User: The target is the RRM domain of human nucleolysin TIAR.

Target sequence: CTVYCGGIASGLTDQLMRQTFSPFGQIMEIRVFPEKGYSFVRFSTHESAAHAIVSVNGTTIEGHVVKCYWGKE

Starting nanobody: QLQLQESGPGLVKPSETLSLTCTVSGGSDSGGNYFWGWIRQPPGKGLEWIGHIFQGEATFYNPSLENRVTISVDTSKNQFSLKLSSVTAADTAVYYCAREDVDIGRGKETMVRGQGTLVTVSS

Structure prediction before any mutation:
């Protein structure tokens, strides 16, 4: 249920991640690491996380092309 | 216990490619989220993140270096590497390799860093 989202070297905030990932399902937790440009987003279902990865990977967020991958709990 | 050791030339000529290898010994995968990465510290300045590779799969680089940097992994040799092309004097720094682990459930992060190797860019 966890999505790794990386490649956002500036402007990375909890709010940005909520705005980006909320369309795909209920978010249970977000952990943001702004100085390293990545975050983890945990959804309530595996299906929401899978849809989010496919939909967001390779898109541009805050001027950065992001990469999404499966994270671990 | 996990150990990281940087190796490579300590002197690189301008316009050439800086190439470093990090050899990993001891330790094992935690089964969690992990990163292999490179950081550097130019003389008299703070630490600068160069980039990392998440779980051997997804690479991300500092945007200021993105055009010139490549990080790769050779799992058969327990090594990962840095190549930084077209170097100038501004790239003179102590270079460190690192392993970072992130345990989301416990809210814990840890980092193990090598001792660092000075790379000087000079003609």
């Amino acid at each position: 249920c966890t999505v790794y989202c990386g490649g956002i070297a500036s402007g990375l905030t909890d709010q940005l991640m909520r705005q980006t990932f909320s369309p795909f399902g209920q978010i249970m937790e977000i952990r943001v690491f702004p100085e390293k440009g990545y975050s983890f987003v945990r959804f309530s279902t595996h299906e929401s996380a899978a849809h989010a990865i496919v939909s967001v990977n390779g898109t541009t967020i805050e001027g950065h092309v992001v990469k999404c991958y499966w994270g671990k709990e | 216990q996990l150990q990281l050791q940087e190796s490579g030339p300590g002197l690189v000529k301008p316009s050439e490619t800086l190439s470093l290898t990090c050899t990993v010994s001891g330790g094992s995968d935690s089964g969690g989220n992990y990163f292999w990465g490179w950081i550097r510290q130019p003389p008299g300045k703070g630490l600068e993140w160069i980039g990392h590779i998440f779980q051997g799969e997804a690479t991300f680089y500092n945007p200021s270096l993105e055009n010139r940097v490549t990080i790769s992994v050779d799992t058969s040799k327990n090594q990962f590497s840095l190549k930084l092309s077209s170097v100038t004097a501004a790239d003179t720094a102590v270079y460190y390799c690192a392993r970072e682990d992130v345990d989301i459930g416990r809210g814990k992060e840890t980092m193990v860093r090598g001792q660092g190797t000075l790379v000087t860019v000079s003609s």

Advisor: Every structure here is modeled, so each effect on binding is a prediction rather than a measurement.

User: The first design makes F54H and F60W in the binder's CDR2, numbering sequentially along each chain. The starting nanobody has no reliable pose, so neither phenylalanine has known contacts. Is this variant worth pursuing for binding?

Advisor: No, it is predicted to bind worse. It also lacks a reliable pose, so contacts cannot explain the decline. The starting nanobody remains the running best.

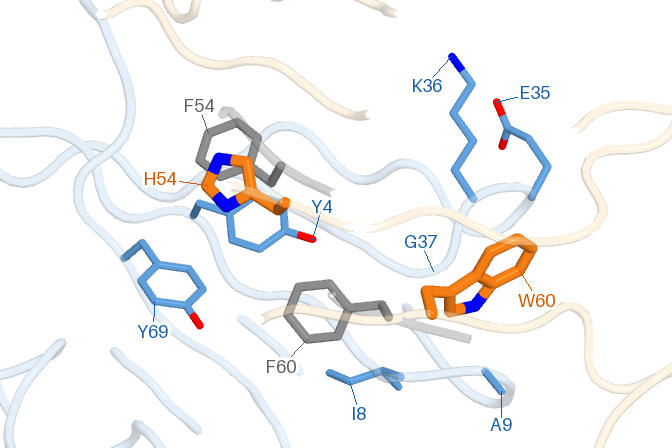
F54H and F60W near target Tyr4, Lys36 and Tyr69, with old side chains gray, new ones orange and target residues blue. Each close-up shows one of several predicted models, with close polar atoms joined by dashes; the text counts only contacts that most of the models share.

User: Should N33I in CDR1 and E109S in CDR3 go into the affinity-maturation round? Again, neither original residue can be placed against the target.

Advisor: No; in the predictions they seem to undermine binding. The pair removes an amide and a negative charge, but with the placement still uncertain, the cause is unclear. Both are dropped.

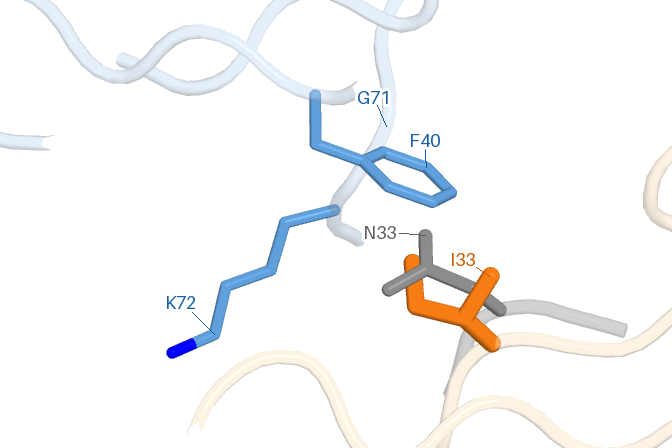
N33I beside target Phe40, Gly71 and Lys72.

User: Were the binder to carry F60Q alone, replacing that unplaced CDR2 ring with an amide, how would it fare?

Advisor: Likely better than the running best, and the model now settles on a pose. Gln60 rests against target Gly7 and hydrogen-bonds to the backbone of target Lys36. These loops offer backbone groups, which plausibly suit a slim polar side chain better than an aromatic ring. F60Q is carried forward.

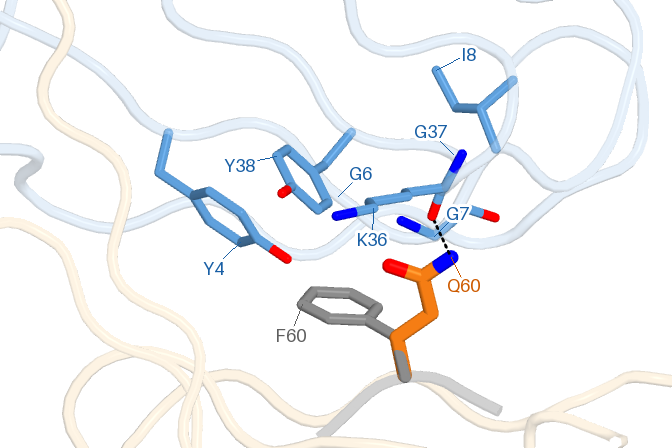
F60Q among target Gly6, Gly7, Lys36 and Tyr38.

User: Binder Gln55 and Glu57 lie against target Tyr69, and binder Ala58 against target Tyr4. Do Q55W, E57Y and A58E together make this a weaker binder?

Advisor: Yes, a much weaker one is predicted, with no dependable pose. Two large rings may crowd Tyr69, or a carboxylate may sit poorly against Tyr4, but the effects cannot be separated. None is kept.

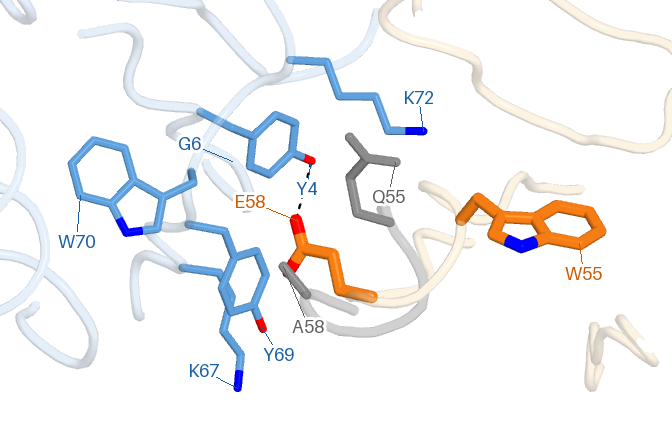
A58E and Q55W with target Tyr4, Lys67, Tyr69 and Trp70.

User: Binder Glu109 touches target Phe33 and forms a salt bridge with target Lys36. Is the E109Y variant worse at binding than the running best?

Advisor: No, they are predicted to be comparable. Tyr109 lies along Lys36 and hydrogen-bonds to it, while binder His52 gains a hydrogen bond to target Tyr4. These contacts may roughly repay the lost salt bridge. Glu109 stays.

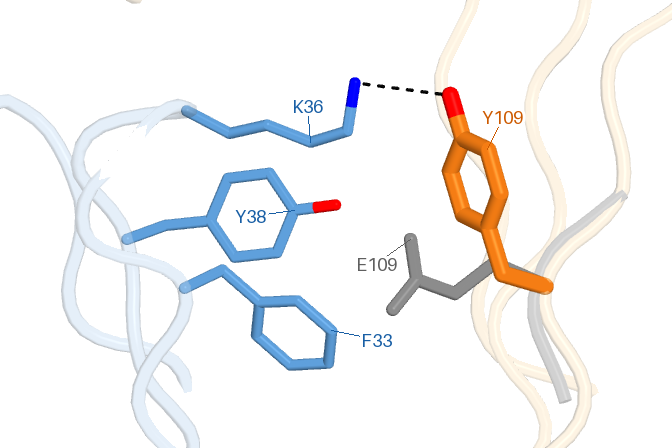
E109Y beside target Phe33, Lys36 and Tyr38.

User: Q55N shortens the binder glutamine that leans on target Tyr69. Is that variant worth pursuing?

Advisor: No, its computed binding is far worse, and its pose becomes uncertain. Asparagine keeps the amide but has one less methylene, so reach toward Tyr69 may be important in this design. Gln55 is retained.

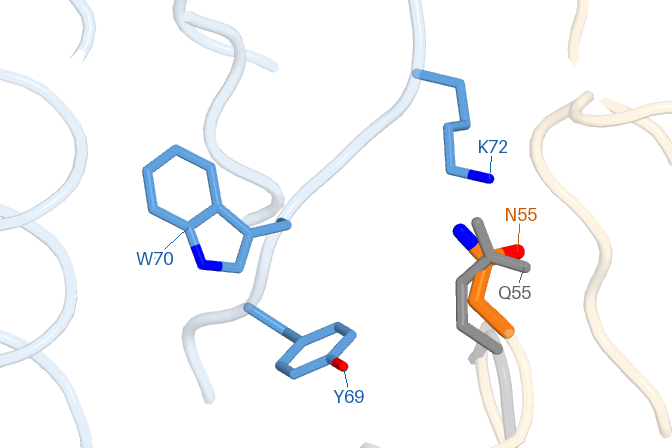
Q55N near target Tyr69, Trp70 and Lys72.

User: Binder Ala58 contacts target Tyr4, while Gly105 in CDR3 only grazes target Glu73. Should A58V and G105S go into the maturation round?

Advisor: Yes; they seem to boost predicted binding. Val58 nestles against target Lys67 and Tyr69, and the Ser105 backbone hydrogen-bonds to target Arg31. The backbone of binder Thr59 now bonds to Lys67, and binder Val102 and Glu109 engage target Tyr38. In exchange, binder Gln55 leaves Tyr69 and Gln60 loses its bond to target Lys36.

Valine may fill the space by the lysine's hydrocarbon stem and the tyrosine ring, though either mutation could be responsible. Both join the running best.

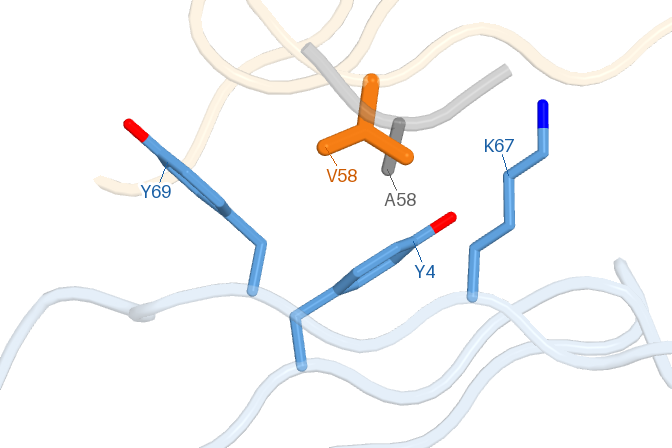
A58V among target Tyr4, Lys67 and Tyr69.

User: Were the binder to carry V58L, enlarging the residue now against target Lys67 and Tyr69, how would it fare?

Advisor: Far worse, by prediction. Leu58 keeps Lys67 but trades Tyr69 for target Tyr4. Although binder Gln60 gains a hydrogen bond to Tyr4, binder Phe54 loses target Gly71, and the backbones of binder Ile104 and Ser105 release target Arg31. Losses as distant as CDR3 suggest that the longer side chain shifts the whole binder. Val58 stays.

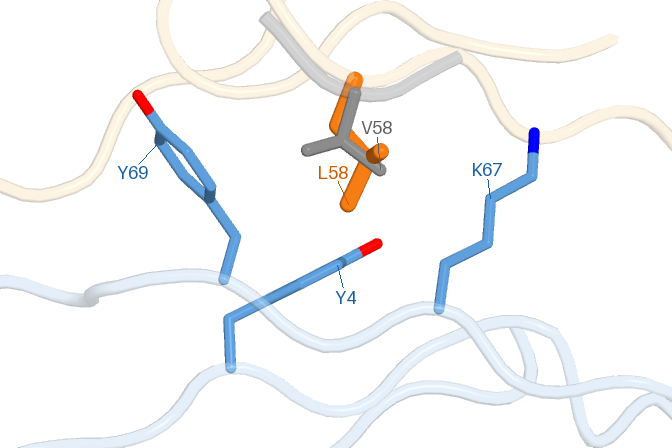
V58L with target Tyr4, Lys67 and Tyr69.

User: In CDR1, Gly32 brushes target Lys72, while Asn33 contacts target Phe40 and Lys72 and hydrogen-bonds to the latter's backbone. Do G32D and N33M weaken binding?

Advisor: Yes, the predicted loss is large. Asp32 only skims target Lys72 and Glu73. Met33 spreads over target Thr2, Phe40, Gly71 and Lys72, but the backbone bond is gone. Elsewhere, binder Phe35, His52 and Pro63 gain contacts, while Val102 loses target Tyr38. The added packing may not compensate for the lost hydrogen bond or for glycine's flexibility. Neither mutation is kept.

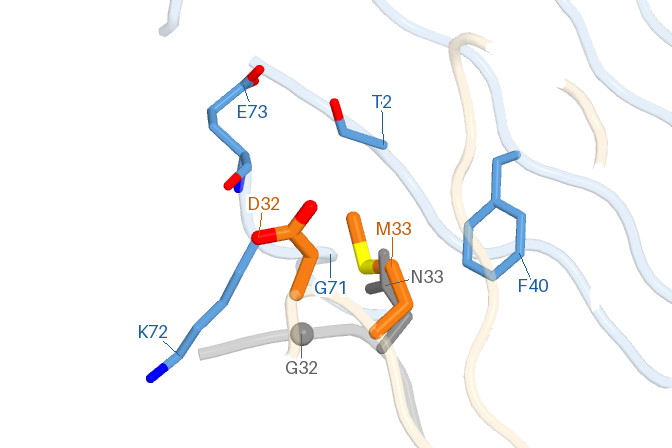
N33M and G32D near target Thr2, Phe40, Lys72 and Glu73.

User: Binder Gly31 grazes target Lys72, and Glu57 rests on target Tyr69. Binder Ile104 contacts target Arg31 and Phe40, with a backbone hydrogen bond to Arg31. Is a design with G31R, E57V and I104L worse than the running best?

Advisor: No, it is predicted to be better. Arg31 of the binder still hardly reaches Lys72, Val57 keeps Tyr69, and Leu104 retains both packing partners without the backbone bond. Binder His52 gains a hydrogen bond to target Tyr4, and binder Gln60 and Glu100 settle against target Lys67 and Lys36 respectively, while binder Ser105 and Glu109 lose hydrogen bonds.

A nonpolar neighbor may suit Tyr69 better than a carboxylate, but no mutation is tested alone. All three are carried forward.

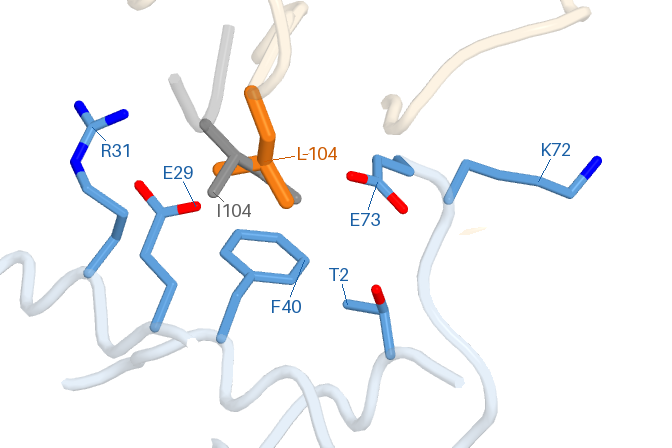
I104L beside target Thr2, Glu29, Arg31 and Phe40.

User: Binder Gln60 now touches target Gly6, Gly7 and Lys67 and bonds to the Gly7 backbone. Binder Gly32 skims target Lys72, and Glu109 meets target Phe33. How would a design with G32L, Q60P and E109R fare?

Advisor: Likely far worse, as the model finds no convincing pose. Proline cannot make glutamine's side-chain hydrogen bond, leucine may restrict CDR1, and arginine may be repelled by target Lys36. Any could contribute, and all are discarded.

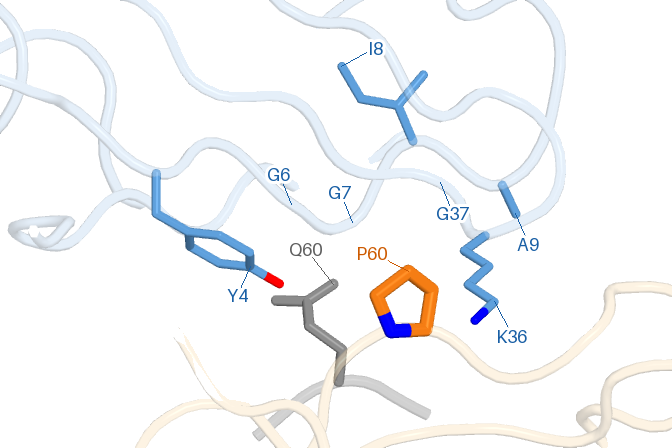
Q60P near target Tyr4, Gly6, Gly7 and Lys36.

User: Phe35 in CDR1 sits against target Tyr4 and Tyr38. Is F35Y worth pursuing alongside G32D and Q60K, which replace the same glycine and glutamine?

Advisor: No, binding is expected to be much worse, and no trustworthy pose remains to explain it. Every design that replaces Gly32 has done badly, hinting that the loop needs glycine, but other mutations always accompany the change. The running best stands.

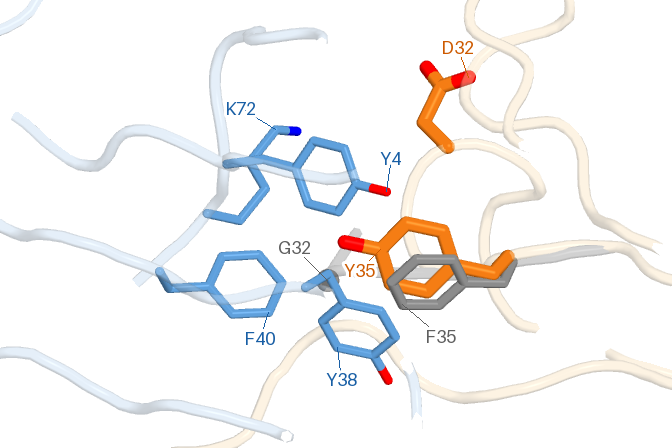
F35Y and G32D, laid onto the earlier design's pose, with target Tyr4, Tyr38, Phe40 and Lys72.

User: Val102 in CDR3 lies against target Phe33 and Phe40. Should V102T go into the maturation round?

Advisor: No; it seems to undermine predicted binding severely. Thr102 keeps Phe33 and hydrogen-bonds to target Tyr38, but leaves Phe40. Binder Glu100 loses its own bond to Tyr38, His52 its bond to target Tyr4, and Gln60 its contact with target Lys67, although the backbone of binder Ser30 gains a bond to target Lys72.

Threonine is nearly valine's shape, so polarity is the probable cause: a hydroxyl replaces a methyl on an aromatic patch and may compete for Tyr38. Val102 stays.

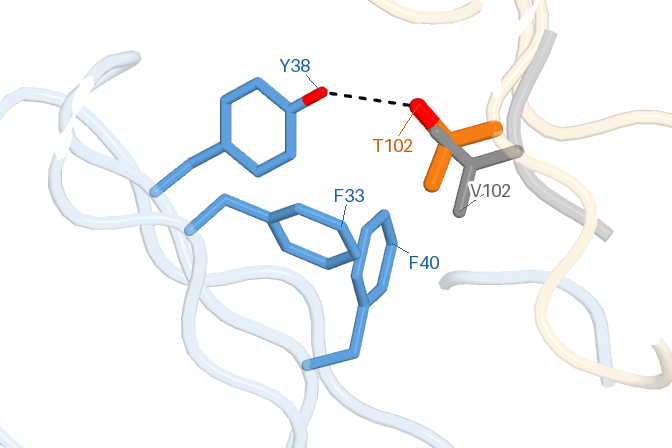
V102T among target Phe33, Tyr38 and Phe40.

User: Binder Thr59 hydrogen-bonds to target Lys67 through both backbone and side chain. Were the binder to carry T59S, how would it fare?

Advisor: Likely on par with the running best in predicted binding. Ser59 keeps only the backbone bond, suggesting that the side-chain bond adds little. Thr59 is retained.

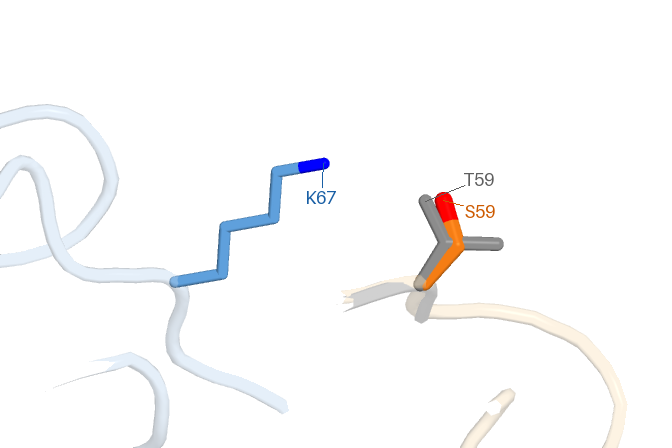
T59S beside target Lys67.

User: Binder Asn33 holds target Phe40 and Lys72, Ser105 brushes target Glu73, and Glu109 touches target Phe33. Do N33M, S105T and E109Y make a weaker binder?

Advisor: Yes, it is modeled as weaker. Met33 contacts Phe40 and target Gly71 but loses Lys72, Thr105 finds no stable partner, and Tyr109 again engages target Lys36. Binder Gln60 adds hydrogen bonds to target Tyr4 and Gly6, while Val102 slips off Phe33. Since E109Y was neutral in an earlier background, the missing Asn33 bond to the Lys72 backbone is a plausible, unproven cause. None is kept.

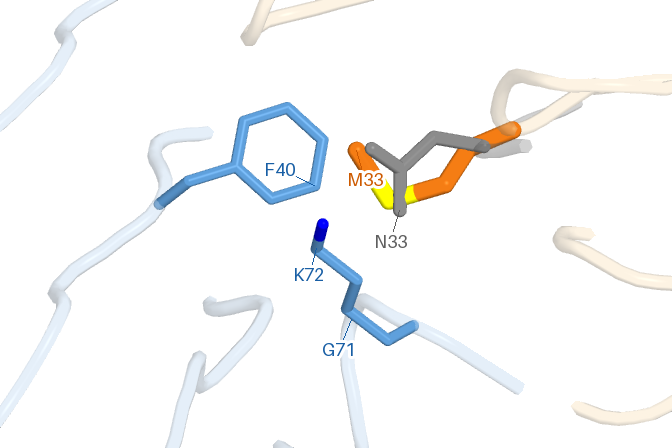
N33M with target Phe40, Gly71 and Lys72.

User: Binder Phe35 contacts target Tyr4 and Tyr38, and Leu104 contacts target Arg31 and Phe40. Binder Glu100 forms a salt bridge with target Lys36 and a hydrogen bond with Tyr38. Is a design with F35L, E100H and L104F worse at binding?

Advisor: Yes, far worse in the predictions. Leu35 adds Phe40, and Phe104 extends to target Thr2 and Glu29. His100 meets target Phe33 and still bonds to Tyr38, but the salt bridge disappears. Binder Ser30 gains a backbone bond to target Lys72, while Thr59 and Gln60 loosen their hold on target Lys67. The lost charge pair or altered fit may outweigh the broader contact, and all three are dropped.

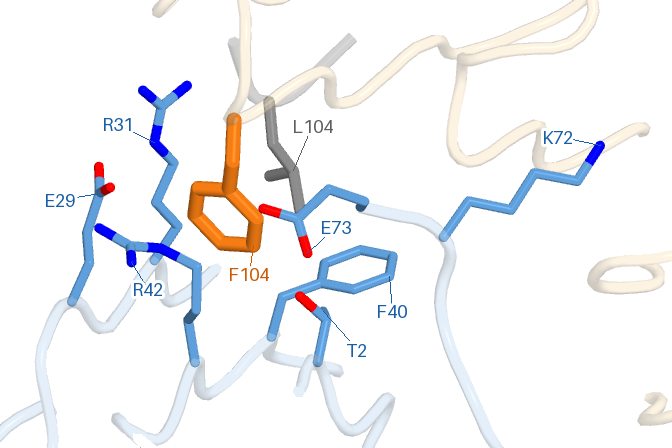
L104F near target Thr2, Glu29, Arg31 and Phe40.

User: Which design is best overall, and what does this target want from a binder?

Advisor: The best carries G31R, E57V, A58V, F60Q, I104L and G105S. It has a confidently modeled interface and is predicted to bind far better than the start.

Final sequence: QLQLQESGPGLVKPSETLSLTCTVSGGSDSRGNYFWGWIRQPPGKGLEWIGHIFQGVVTQYNPSLENRVTISVDTSKNQFSLKLSSVTAADTAVYYCAREDVDLSRGKETMVRGQGTLVTVSS

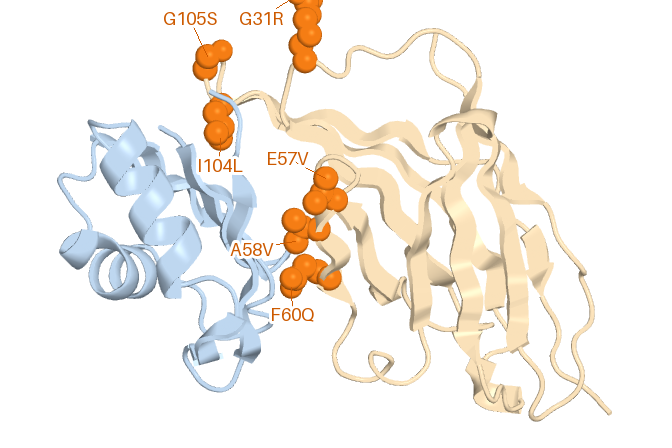
The final complex, with the target pale blue, the binder pale orange and side chains that differ from the start as orange spheres.

The predictions favor closely fitted nonpolar side chains over the target's aromatic strands. Binder Phe35 and Phe54 together cover target Tyr4, Tyr38, Phe40 and Tyr69. Binder Val57, Val58 and Gln55 also meet Tyr69 in the final model, while Val102 and Leu104 share Phe40.

Around that core, they favor polar partners: binder Gln60 and Asn33 for the backbones of target Gly7 and Lys72, His52 for target Tyr4, and acidic Glu100 for target Lys36. Binder position 59 bonds to target Lys67 through its backbone and tolerates serine, while position 109 tolerates tyrosine.

They argue most directly against shortening Gln55, enlarging Val58, making Val102 polar or keeping phenylalanine at 60. Replacing binder Gly32, Asn33, Phe35 or Glu100 also looks risky, though that evidence comes only from combined mutations.